# Side-chain swaps in an antibody against an XRE family regulator

The target, a DNA-binding XRE family transcriptional regulator from Bacillaceae: MVRVEEKRKLEAKRIKMNMKQEEIAGRVGISRQHYNRILNGKRKPSVELAKQLGTILNVEWTIFFID

The starting antibody Fv: VH: QVQLVQSGAEVKKPGSSVKVSCKASGGNFRKLALSWVRQAPGQGLEWMGGILIQVNYKNYAQKFQGRVTITADESTSTAYMELSSLRSEDTAVYYCARVFVRVRWASMDVWGKGTTVTVSS VL: QSVLTQPPSVSAAPGQKVTISCSGSSSNIERRTFSWYQQLPGTAPKLLIYDNNKRPSGIPDRFSGSKSGTSATLGITGLQTGDEADYYCGTWELGLFGPSVFGGGTKLTVL

Here is the predicted structure of the unmutated complex.
Amino acid sequence: MVRVEEKRKLEAKRIKMNMKQEEIAGRVGISRQHYNRILNGKRKPSVELAKQLGTILNVEWTIFFID
Amino acid sequence: QVQLVQSGAEVKKPGSSVKVSCKASGGNFRKLALSWVRQAPGQGLEWMGGILIQVNYKNYAQKFQGRVTITADESTSTAYMELSSLRSEDTAVYYCARVFVRVRWASMDVWGKGTTVTVSS
Amino acid sequence: QSVLTQPPSVSAAPGQKVTISCSGSSSNIERRTFSWYQQLPGTAPKLLIYDNNKRPSGIPDRFSGSKSGTSATLGITGLQTGDEADYYCGTWELGLFGPSVFGGGTKLTVL
């Protein structure tokens, strides 16, 4: 589905940057588990956190809030 | 399969306000992003602003900052655009459109049919 | 501030090809993808091209798009009288709820 495809694209960007999930999570002040729950759509980030993740991954932060 | 149904035509006097509605169906309203775009007679398209409904996040074009208010009512699946201090140059067709967003791109893929607002002096 | 420049009109005979240019002046290229919208007379705009060169379902492959730097091109082959419309480009900036700028529009006449 749309969210699954966006998860794969976000993880591909992380992998291309040679960054572990824990490293991205650490930069924004959350656990790796929290980061993974956001990726899976199990937890919504705050707007501020979404913008920080969007900046790090160079992606549109609004993807976390729309289908 | 998202559909956007807009309110009917309005005739307004200068200095008044207009509030145009955009009712969405066929999707999850909380998970929509909507934009408002206007088109004056014989003119091009002009983006006014948008709303990310789930978090009530709004962004307005600088030209309209201070005169436009975009809101949403989840109980009726309806978004609103209100434009105040109307002038004759605000005569236009006002469209709502769904913003479709992916990792690195976005577009407006579903459009309402438009609402004609006439500001007569 | 961004300005998108389109020719005011183009024309060609049925069966021919046209291109419509959309030239930007902004250097904030990382946040930009181009969309194209078709507006048939008396109707709302319709998405024709997104993400520079992609077509929504139902848009025939005789419509194409490309991007080079801050500029975009819409190509239309096999022109039909039903293609007579206004065509708008728009740029998308990340974090916005729509194009921050539309081009002025191009009127296509099929002679």
């Amino acid at each position: 589905m749309v969210r699954v495809e966006e998860k794969r694209k976000l993880e591909a960007k992380r992998i291309k940057m040679n960054m572990k999930q824990e490293e991205i999570a650490g930069r924004v002040g959350i656990s790796r588990q929290h980061y993974n729950r956001i990726l899976n759509g199990k937890r919504k980030p705050s707007v501020e956190l979404a913008k920080q993740l969007g900046t790090i991954l160079n992606v549109e932060w609004t993807i976390f809030f729309i289908d | 399969q998202v559909q956007l149904v807009q309110s009917g035509a309005e005739v307004k006097k200068p200095g008044s306000s207009v509030k145009v509605s955009c009712k969405a169906s066929g999707g999850n309203f909380r998970k929509l992003a909507l934009s408002w775009v206007r088109q004056a007679p014989g003119q091009g398209l002009e983006w006014m602003g948008g709303i990310l409904i789930q978090v009530n996040y709004k962004n307005y074009a600088q030209k309209f900052q201070g005169r436009v208010t975009i809101t949403a009512d989840e109980s009726t699946s309806t978004a609103y655009m209100e434009l105040s201090s109307l002038r004759s140059e605000d005569t236009a067709v006002y469209y709502c459109a769904r913003v479709f967003v992916r990792v690195r791109w976005a577009s407006m893929d579903v459009w309402g049919k438009g609402t004609t607002v006439t500001v007569s002096s | 501030q961004s300005v998108l420049t389109q020719p005011p009109s183009v024309s060609a005979a049925p069966g021919q090809k046209v291109t419509i240019s959309c030239s930007g002046s902004s250097s904030n290229i990382e946040r930009r993808t181009f969309s194209w919208y078709q507006q048939l007379p008396g109707t709302a705009p319709k998405l024709l091209i997104y993400d520079n060169n992609k077509r929504p379902s139902g848009i025939p492959d005789r419509f194409s798009g490309s991007k080079s730097g801050t500029s975009a091109t819409l190509g239309i082959t096999g022109l039909q009288t039903g293609d007579e419309a206004d065509y708008y480009c728009g740029t998308w900036e990340l974090g916005l709820f729509g194009p921050s700028v539309f081009g002025g529009g191009t009127k296509l006449t099929v002679l």

The site combines a hydrophobic patch on the target (V47, W61, I63, F65, I66) with charged neighbours, including E6, K9, K44, K51, E60 and D67. Numbering runs sequentially along each chain, without an antibody numbering scheme. Every structure and outcome here comes from computation, with no assay behind it. Each round modifies the running best and is compared with it.

## CDR-H2 and CDR-L3

Problem 1. Heavy-chain Y57 rests on target V47, K51 and W61 and hydrogen-bonds to K51. The backbone of light-chain G95 hydrogen-bonds to target E60. What does heavy-chain Y57K + light-chain G95L do?

Solution. Predicted binding is weaker, so the starting design stays. The model cannot place this variant reliably. Lysine may be unwelcome beside target K51, or leucine may strain a loop suited to glycine.

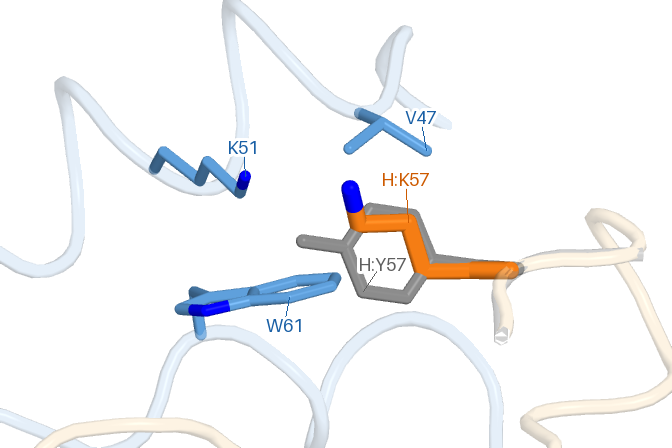
Heavy-chain Y57K is overlaid on the earlier pose near target V47, K51 and W61, with the old side chain gray, the new one orange and target residues blue. Each close-up shows one of several predicted models, with close polar atoms joined by dashes; the text goes by what most predictions agree on, which may be fewer bonds.

Problem 2. Light-chain E93 grazes target E60, and light-chain L94 lies against it. How does light-chain E93T + L94V fare?

Solution. The prediction is essentially level, and neither swap is kept. T93 still grazes target E60, V94 meets target V59, and heavy-chain K31 loses its backbone bond to target D67. These two light-chain positions seem tolerant of smaller side chains.

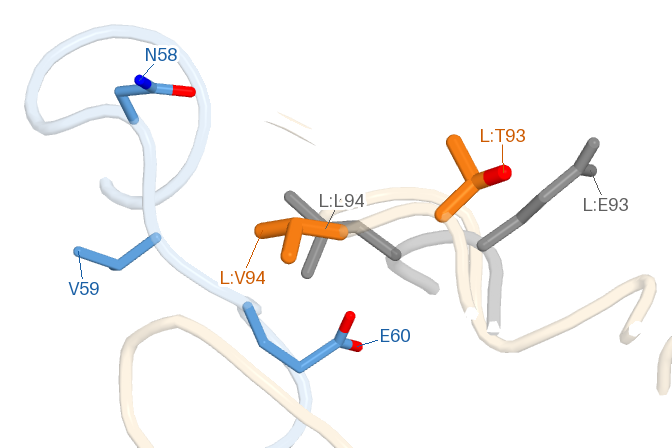
Light-chain E93T + L94V is shown with target N58, V59 and E60.

Problem 3. Heavy-chain V55 sits against target V47 and F65, next to where heavy-chain Y57 covers V47, K51 and W61. What follows from heavy-chain V55L + Y57N?

Solution. The variant comes out behind in the prediction and is dropped. Its pose is uncertain, but asparagine probably cannot replace the ring's broad surface, and leucine may crowd the space valine fills.

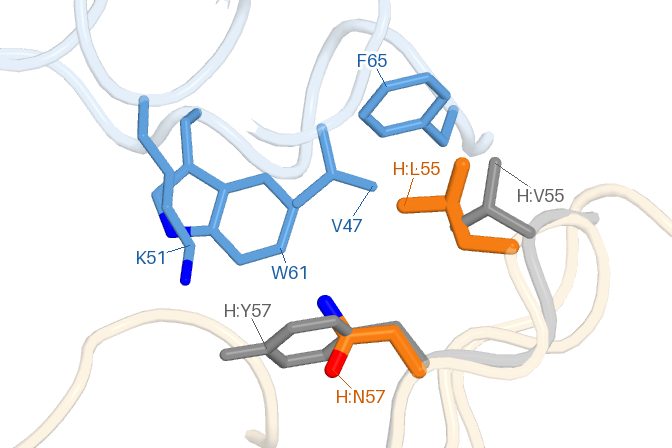
Heavy-chain V55L + Y57N is laid onto the earlier pose beside target V47, K51, W61 and F65.

## CDR-H1 and CDR-H3

Problem 4. Heavy-chain K31 touches target I66 and D67, making a salt bridge and a backbone hydrogen bond with D67. Heavy-chain V101 nestles against target E60, I63 and I66. What is the effect of heavy-chain K31R + V101M?

Solution. Predicted binding is weaker, and the start remains the running best. No dependable pose emerges. Arginine preserves the charge, so the longer methionine is a plausible culprit, though unproven.

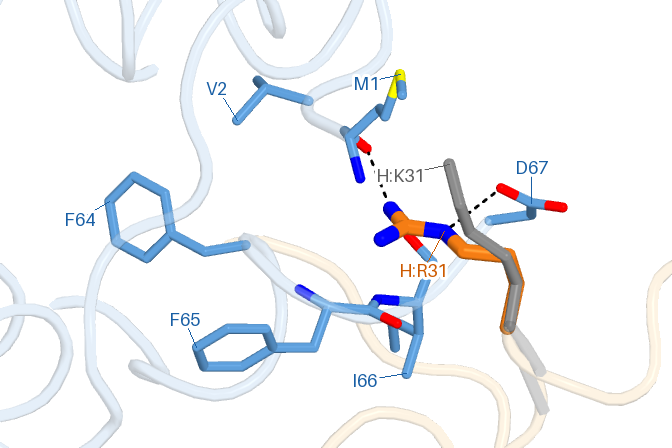
Heavy-chain K31R appears with target M1, V2 and F64 through D67.

Problem 5. Heavy-chain K31 again starts against target I66 and D67, while heavy-chain F100 has no consistent target contact. What about heavy-chain K31R + F100I?

Solution. Predicted binding is much stronger, and this becomes the running best. R31 keeps both bonds to target D67, adds packing against M1 and F65, and hydrogen-bonds to the backbones of M1, F64 and I66. Arginine's several hydrogen-bond donors suit such exposed backbone. I100 stays off the target, and heavy-chain R102 loses its salt bridge to target E6. The contacts point to R31, but I100 could help by shaping the loop, so the credit belongs to the pair.

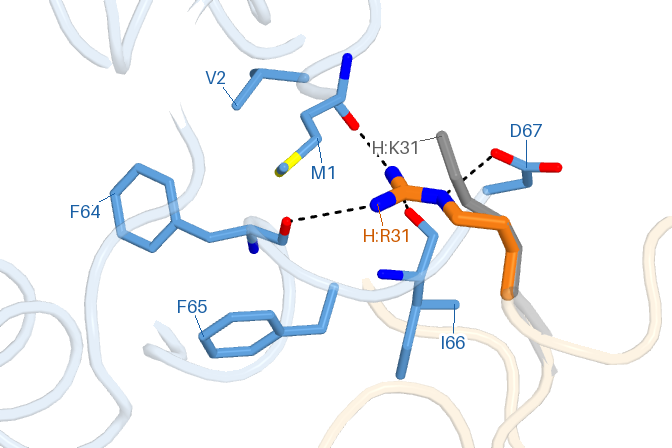
Heavy-chain K31R is drawn beside target M1, V2 and F64 through D67.

## The hydrophobic patch and its rim

Problem 6. Heavy-chain R30 lies near the like-charged target K44, and heavy-chain V55 contacts target V47 and F65. How does heavy-chain R30D + V55K compare?

Solution. It falls far behind in the prediction and is discarded. There is no trustworthy pose. Aspartate should relieve repulsion from target K44, but placing lysine on a hydrophobic surface may cost much more.

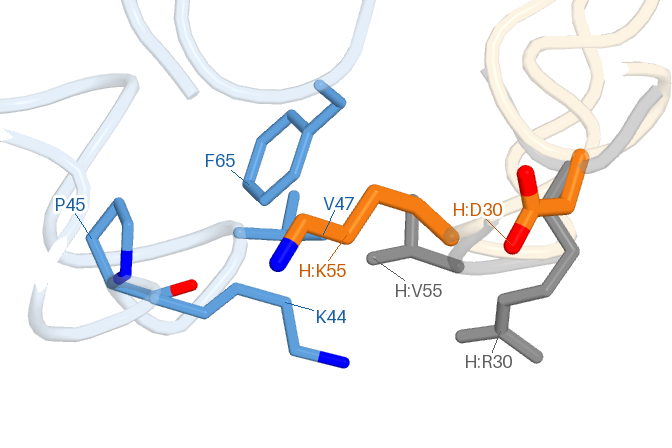
Heavy-chain R30D + V55K is overlaid on the earlier pose near target K44, P45, V47 and F65.

Problem 7. Heavy-chain Y57 covers target V47 and W61 and bonds to K51, while light-chain L96 only brushes target E60. What does heavy-chain Y57R + light-chain L96F give?

Solution. Predicted binding is much weaker, leaving the running best unchanged. The model settles on no clear arrangement. As in round 1, a positive charge replaces the ring beside target K51, a likely mismatch, although F96 may contribute.

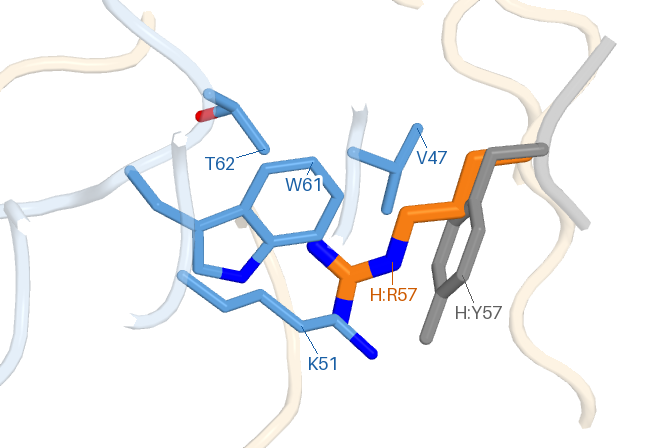
Heavy-chain Y57R is laid onto the earlier pose with target V47, K51, W61 and T62.

Problem 8. Heavy-chain V55 touches target V47 and F65, and light-chain L94 now leans on target V59. What happens with heavy-chain V55W + light-chain L94S?

Solution. The pair comes out far behind in the prediction and is set aside. The pose is unresolved. Tryptophan may be too bulky for valine's place, and serine offers little hydrophobic surface to target V59.

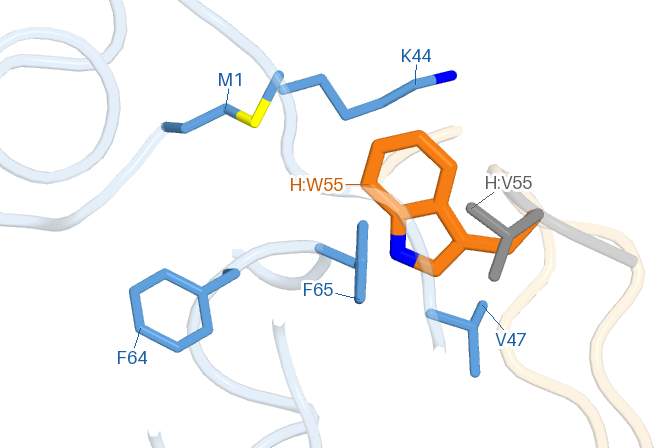
Heavy-chain V55W is overlaid on the earlier pose among target M1, K44, V47, F64 and F65.

Problem 9. Heavy-chain R31 bonds to target M1, F64, I66 and D67, and light-chain G95 now just skims target E60 and W61. Where does heavy-chain R31Y + light-chain G95P land?

Solution. Predicted binding is far weaker, so neither swap stays. No reliable complex is modelled. Tyrosine cannot form the salt bridge, and proline restricts the backbone and removes its hydrogen-bond donor. Either could explain the loss.

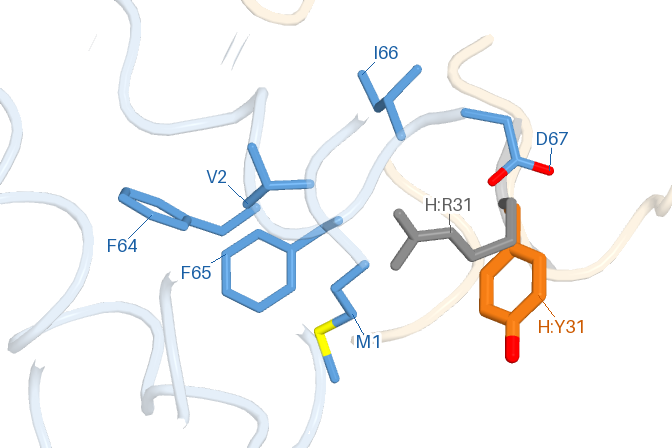
Heavy-chain R31Y is laid onto the earlier pose beside target M1, V2 and F64 through D67.

Problem 10. Heavy-chain V55 rests on target V47 and F65, and light-chain E93 lightly touches target E60. What comes of heavy-chain V55Y + light-chain E93R?

Solution. This variant trails far behind in the prediction and is dropped, with its placement in doubt. Arginine could complement target E60, but leucine, lysine, tryptophan and tyrosine at heavy-chain 55 all appear in weaker designs. That suggests limited room, though each comes with a second swap.

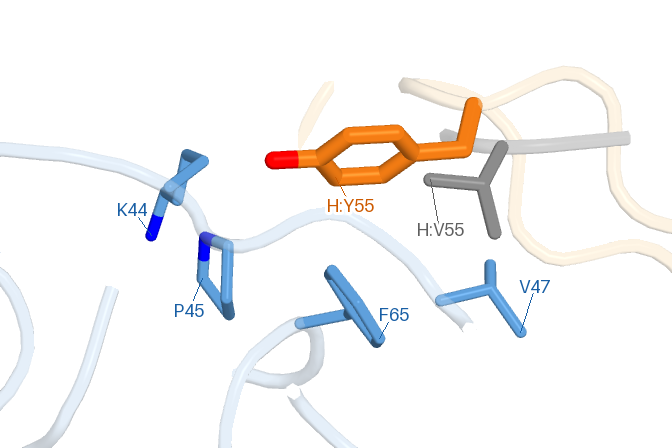
Heavy-chain V55Y is shown with target K44, P45, V47 and F65.

Problem 11. Heavy-chain L52 contacts target W61, T62, F65 and I66, and heavy-chain Y57 contacts target V47, K51 and W61. How does heavy-chain L52F + Y57N perform?

Solution. Predicted binding is weaker, and the running best holds. F52 loses target I66, N57 retains only W61, and heavy-chain R31 lets go of target M1. New contacts from heavy-chain V55 to target W61 and light-chain R32 to target N58 apparently do not make up for the thinner coverage.

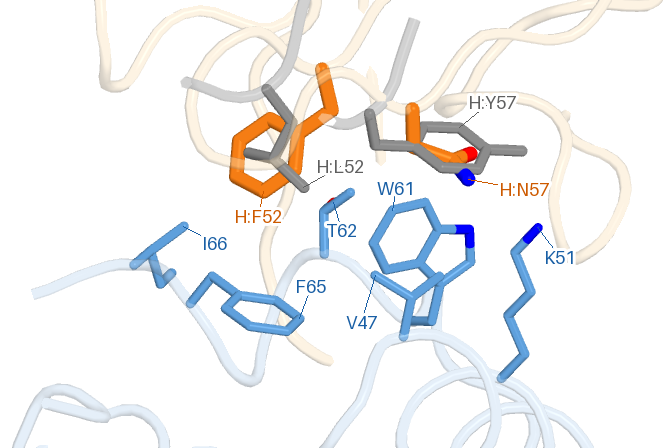
Heavy-chain L52F + Y57N appears with target V47, K51, W61, T62, F65 and I66.

## CDR-H3 and the surrounding loops

Problem 12. Heavy-chain R102 lies against target E6 and the like-charged R3, and light-chain F97 rests on target T62. What does heavy-chain R102I + light-chain F97L change?

Solution. Predicted binding is much weaker, and the pair is dropped. I102 hardly reaches target E6 and K9, and L97 only grazes T62. Heavy-chain V103 also loses target E6, and heavy-chain Y57 its bond to target K51. The lost contacts seem to outweigh any relief from repulsion.

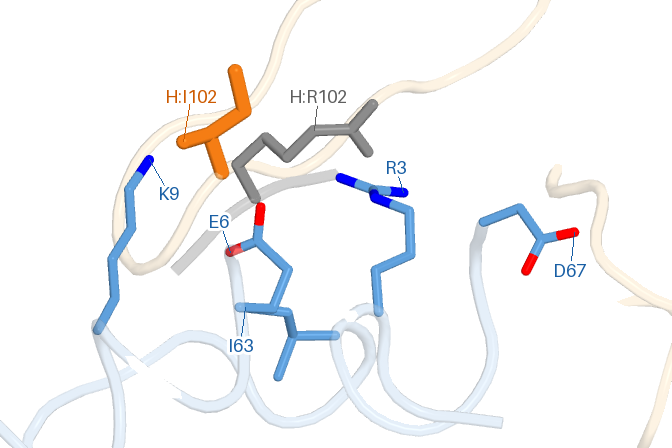
Heavy-chain R102I is drawn with target R3, E6, K9, I63 and D67.

Problem 13. Heavy-chain R104 has no lasting target contact in the running best, and light-chain L94 touches target V59. What results from heavy-chain R104D + light-chain L94R?

Solution. The pair comes out ahead in the prediction and becomes the running best. D104 forms a salt bridge with target K9, R94 makes no consistent contact, and heavy-chain R31 loses its bond to the target I66 backbone. An acid plausibly suits the target's K9 and K13 better than arginine does, although that swap is not isolated.

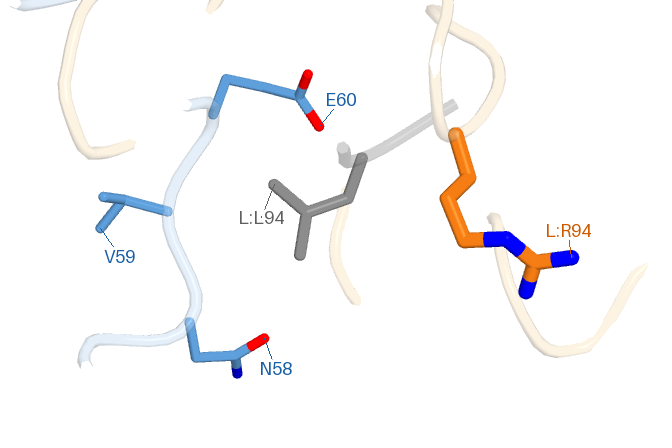
Light-chain L94R is shown beside target N58, V59 and E60.

Problem 14. Heavy-chain Y57 spans target V47, K51 and W61. Heavy-chain R102 touches target R3 and E6 and now hydrogen-bonds to the D67 backbone. How does heavy-chain Y57I + R102I do?

Solution. It ends far behind in the prediction and is not kept. I57 holds only target V47, and I102 makes just glancing contacts. Heavy-chain V103 loses its bond to target E6, as in round 12, and heavy-chain D104 switches from target K9 to K13. Isoleucine seems to lack the reach and hydrogen bonding useful at both positions.

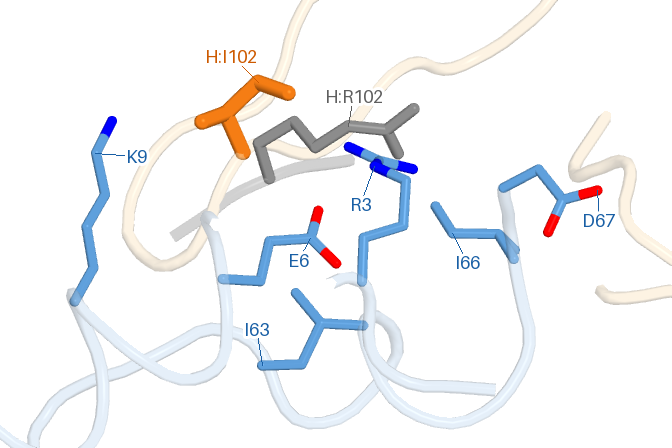
Heavy-chain R102I appears among target R3, E6, K9, I63, I66 and D67.

Problem 15. Heavy-chain R30 is near target K44, and heavy-chain V101 fits against target E60, I63 and I66. What is the outcome of heavy-chain R30Y + V101L?

Solution. Predicted binding is weaker, so the running best stands. Y30 brushes target K44, and L101 trades target E60 for T62. Heavy-chain R31 loses its F65 packing and its bonds to the target F64 and D67 backbones. As with methionine in round 4, extra bulk at 101 may disturb the fit, though Y30 could also shift its neighbour.

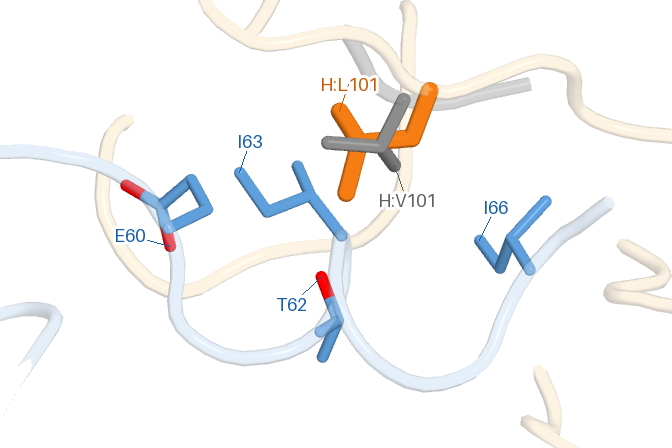
Heavy-chain V101L is drawn with target E60, T62, I63 and I66.

Problem 16. Heavy-chain Q54 lies against target K44, and light-chain N28 has no regular target contact. What does heavy-chain Q54L + light-chain N28K do?

Solution. Predicted binding is stronger, and both swaps are carried forward. L54 keeps target K44 and adds F65, probably extending hydrophobic coverage. Heavy-chain R30 is no longer close to target K44, while heavy-chain R31 loses its bond to the target F64 backbone. K28 stays off the target, so contacts do not explain any part it plays.

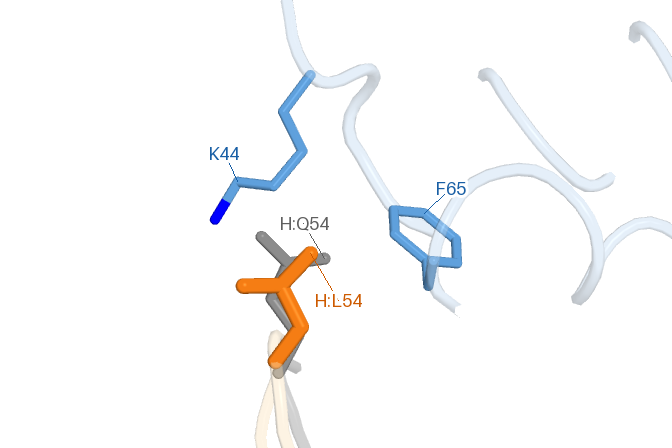
Heavy-chain Q54L is shown with target K44 and F65.

## What this target wants from a binder

The overall best design comes from round 16: VH: QVQLVQSGAEVKKPGSSVKVSCKASGGNFRRLALSWVRQAPGQGLEWMGGILILVNYKNYAQKFQGRVTITADESTSTAYMELSSLRSEDTAVYYCARVIVRVDWASMDVWGKGTTVTVSS VL: QSVLTQPPSVSAAPGQKVTISCSGSSSKIERRTFSWYQQLPGTAPKLLIYDNNKRPSGIPDRFSGSKSGTSATLGITGLQTGDEADYYCGTWERGLFGPSVFGGGTKLTVL

It carries heavy-chain K31R + Q54L + F100I + R104D and light-chain N28K + L94R. Its predicted binding is much stronger than the start's, and the modelled interface is moderately confident.

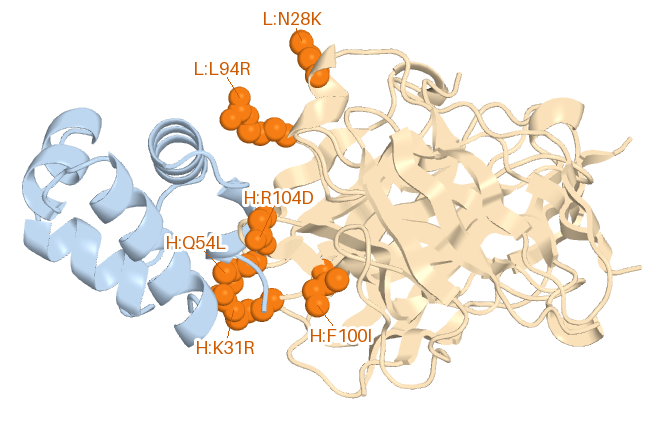
The whole final complex has the target pale blue, the binder pale orange and the side chains that differ from the start as orange spheres.

The predictions favor covering the target's hydrophobic patch with heavy-chain leucines at 52 and 54 and compact valines at 55 and 101. Heavy-chain 57 favors tyrosine, which packs against target V47 and W61 while bonding to K51.

Around the rim, they favor heavy-chain R31 for target D67 and nearby backbone, R102 to reach target R3, E6 and D67, V103 against the target helix bearing E6 and L10, and an acid at 104 facing target K9. Light-chain G95 bonds to target E60. Light-chain 94 looks more permissive, though its arginine bonds to target N58 in the final model.

The predictions argue against bulk or charge at heavy-chain 55, larger residues at 101, and replacing heavy-chain Y57, heavy-chain R102 or light-chain G95. Because every round pairs two swaps, these preferences remain inferences.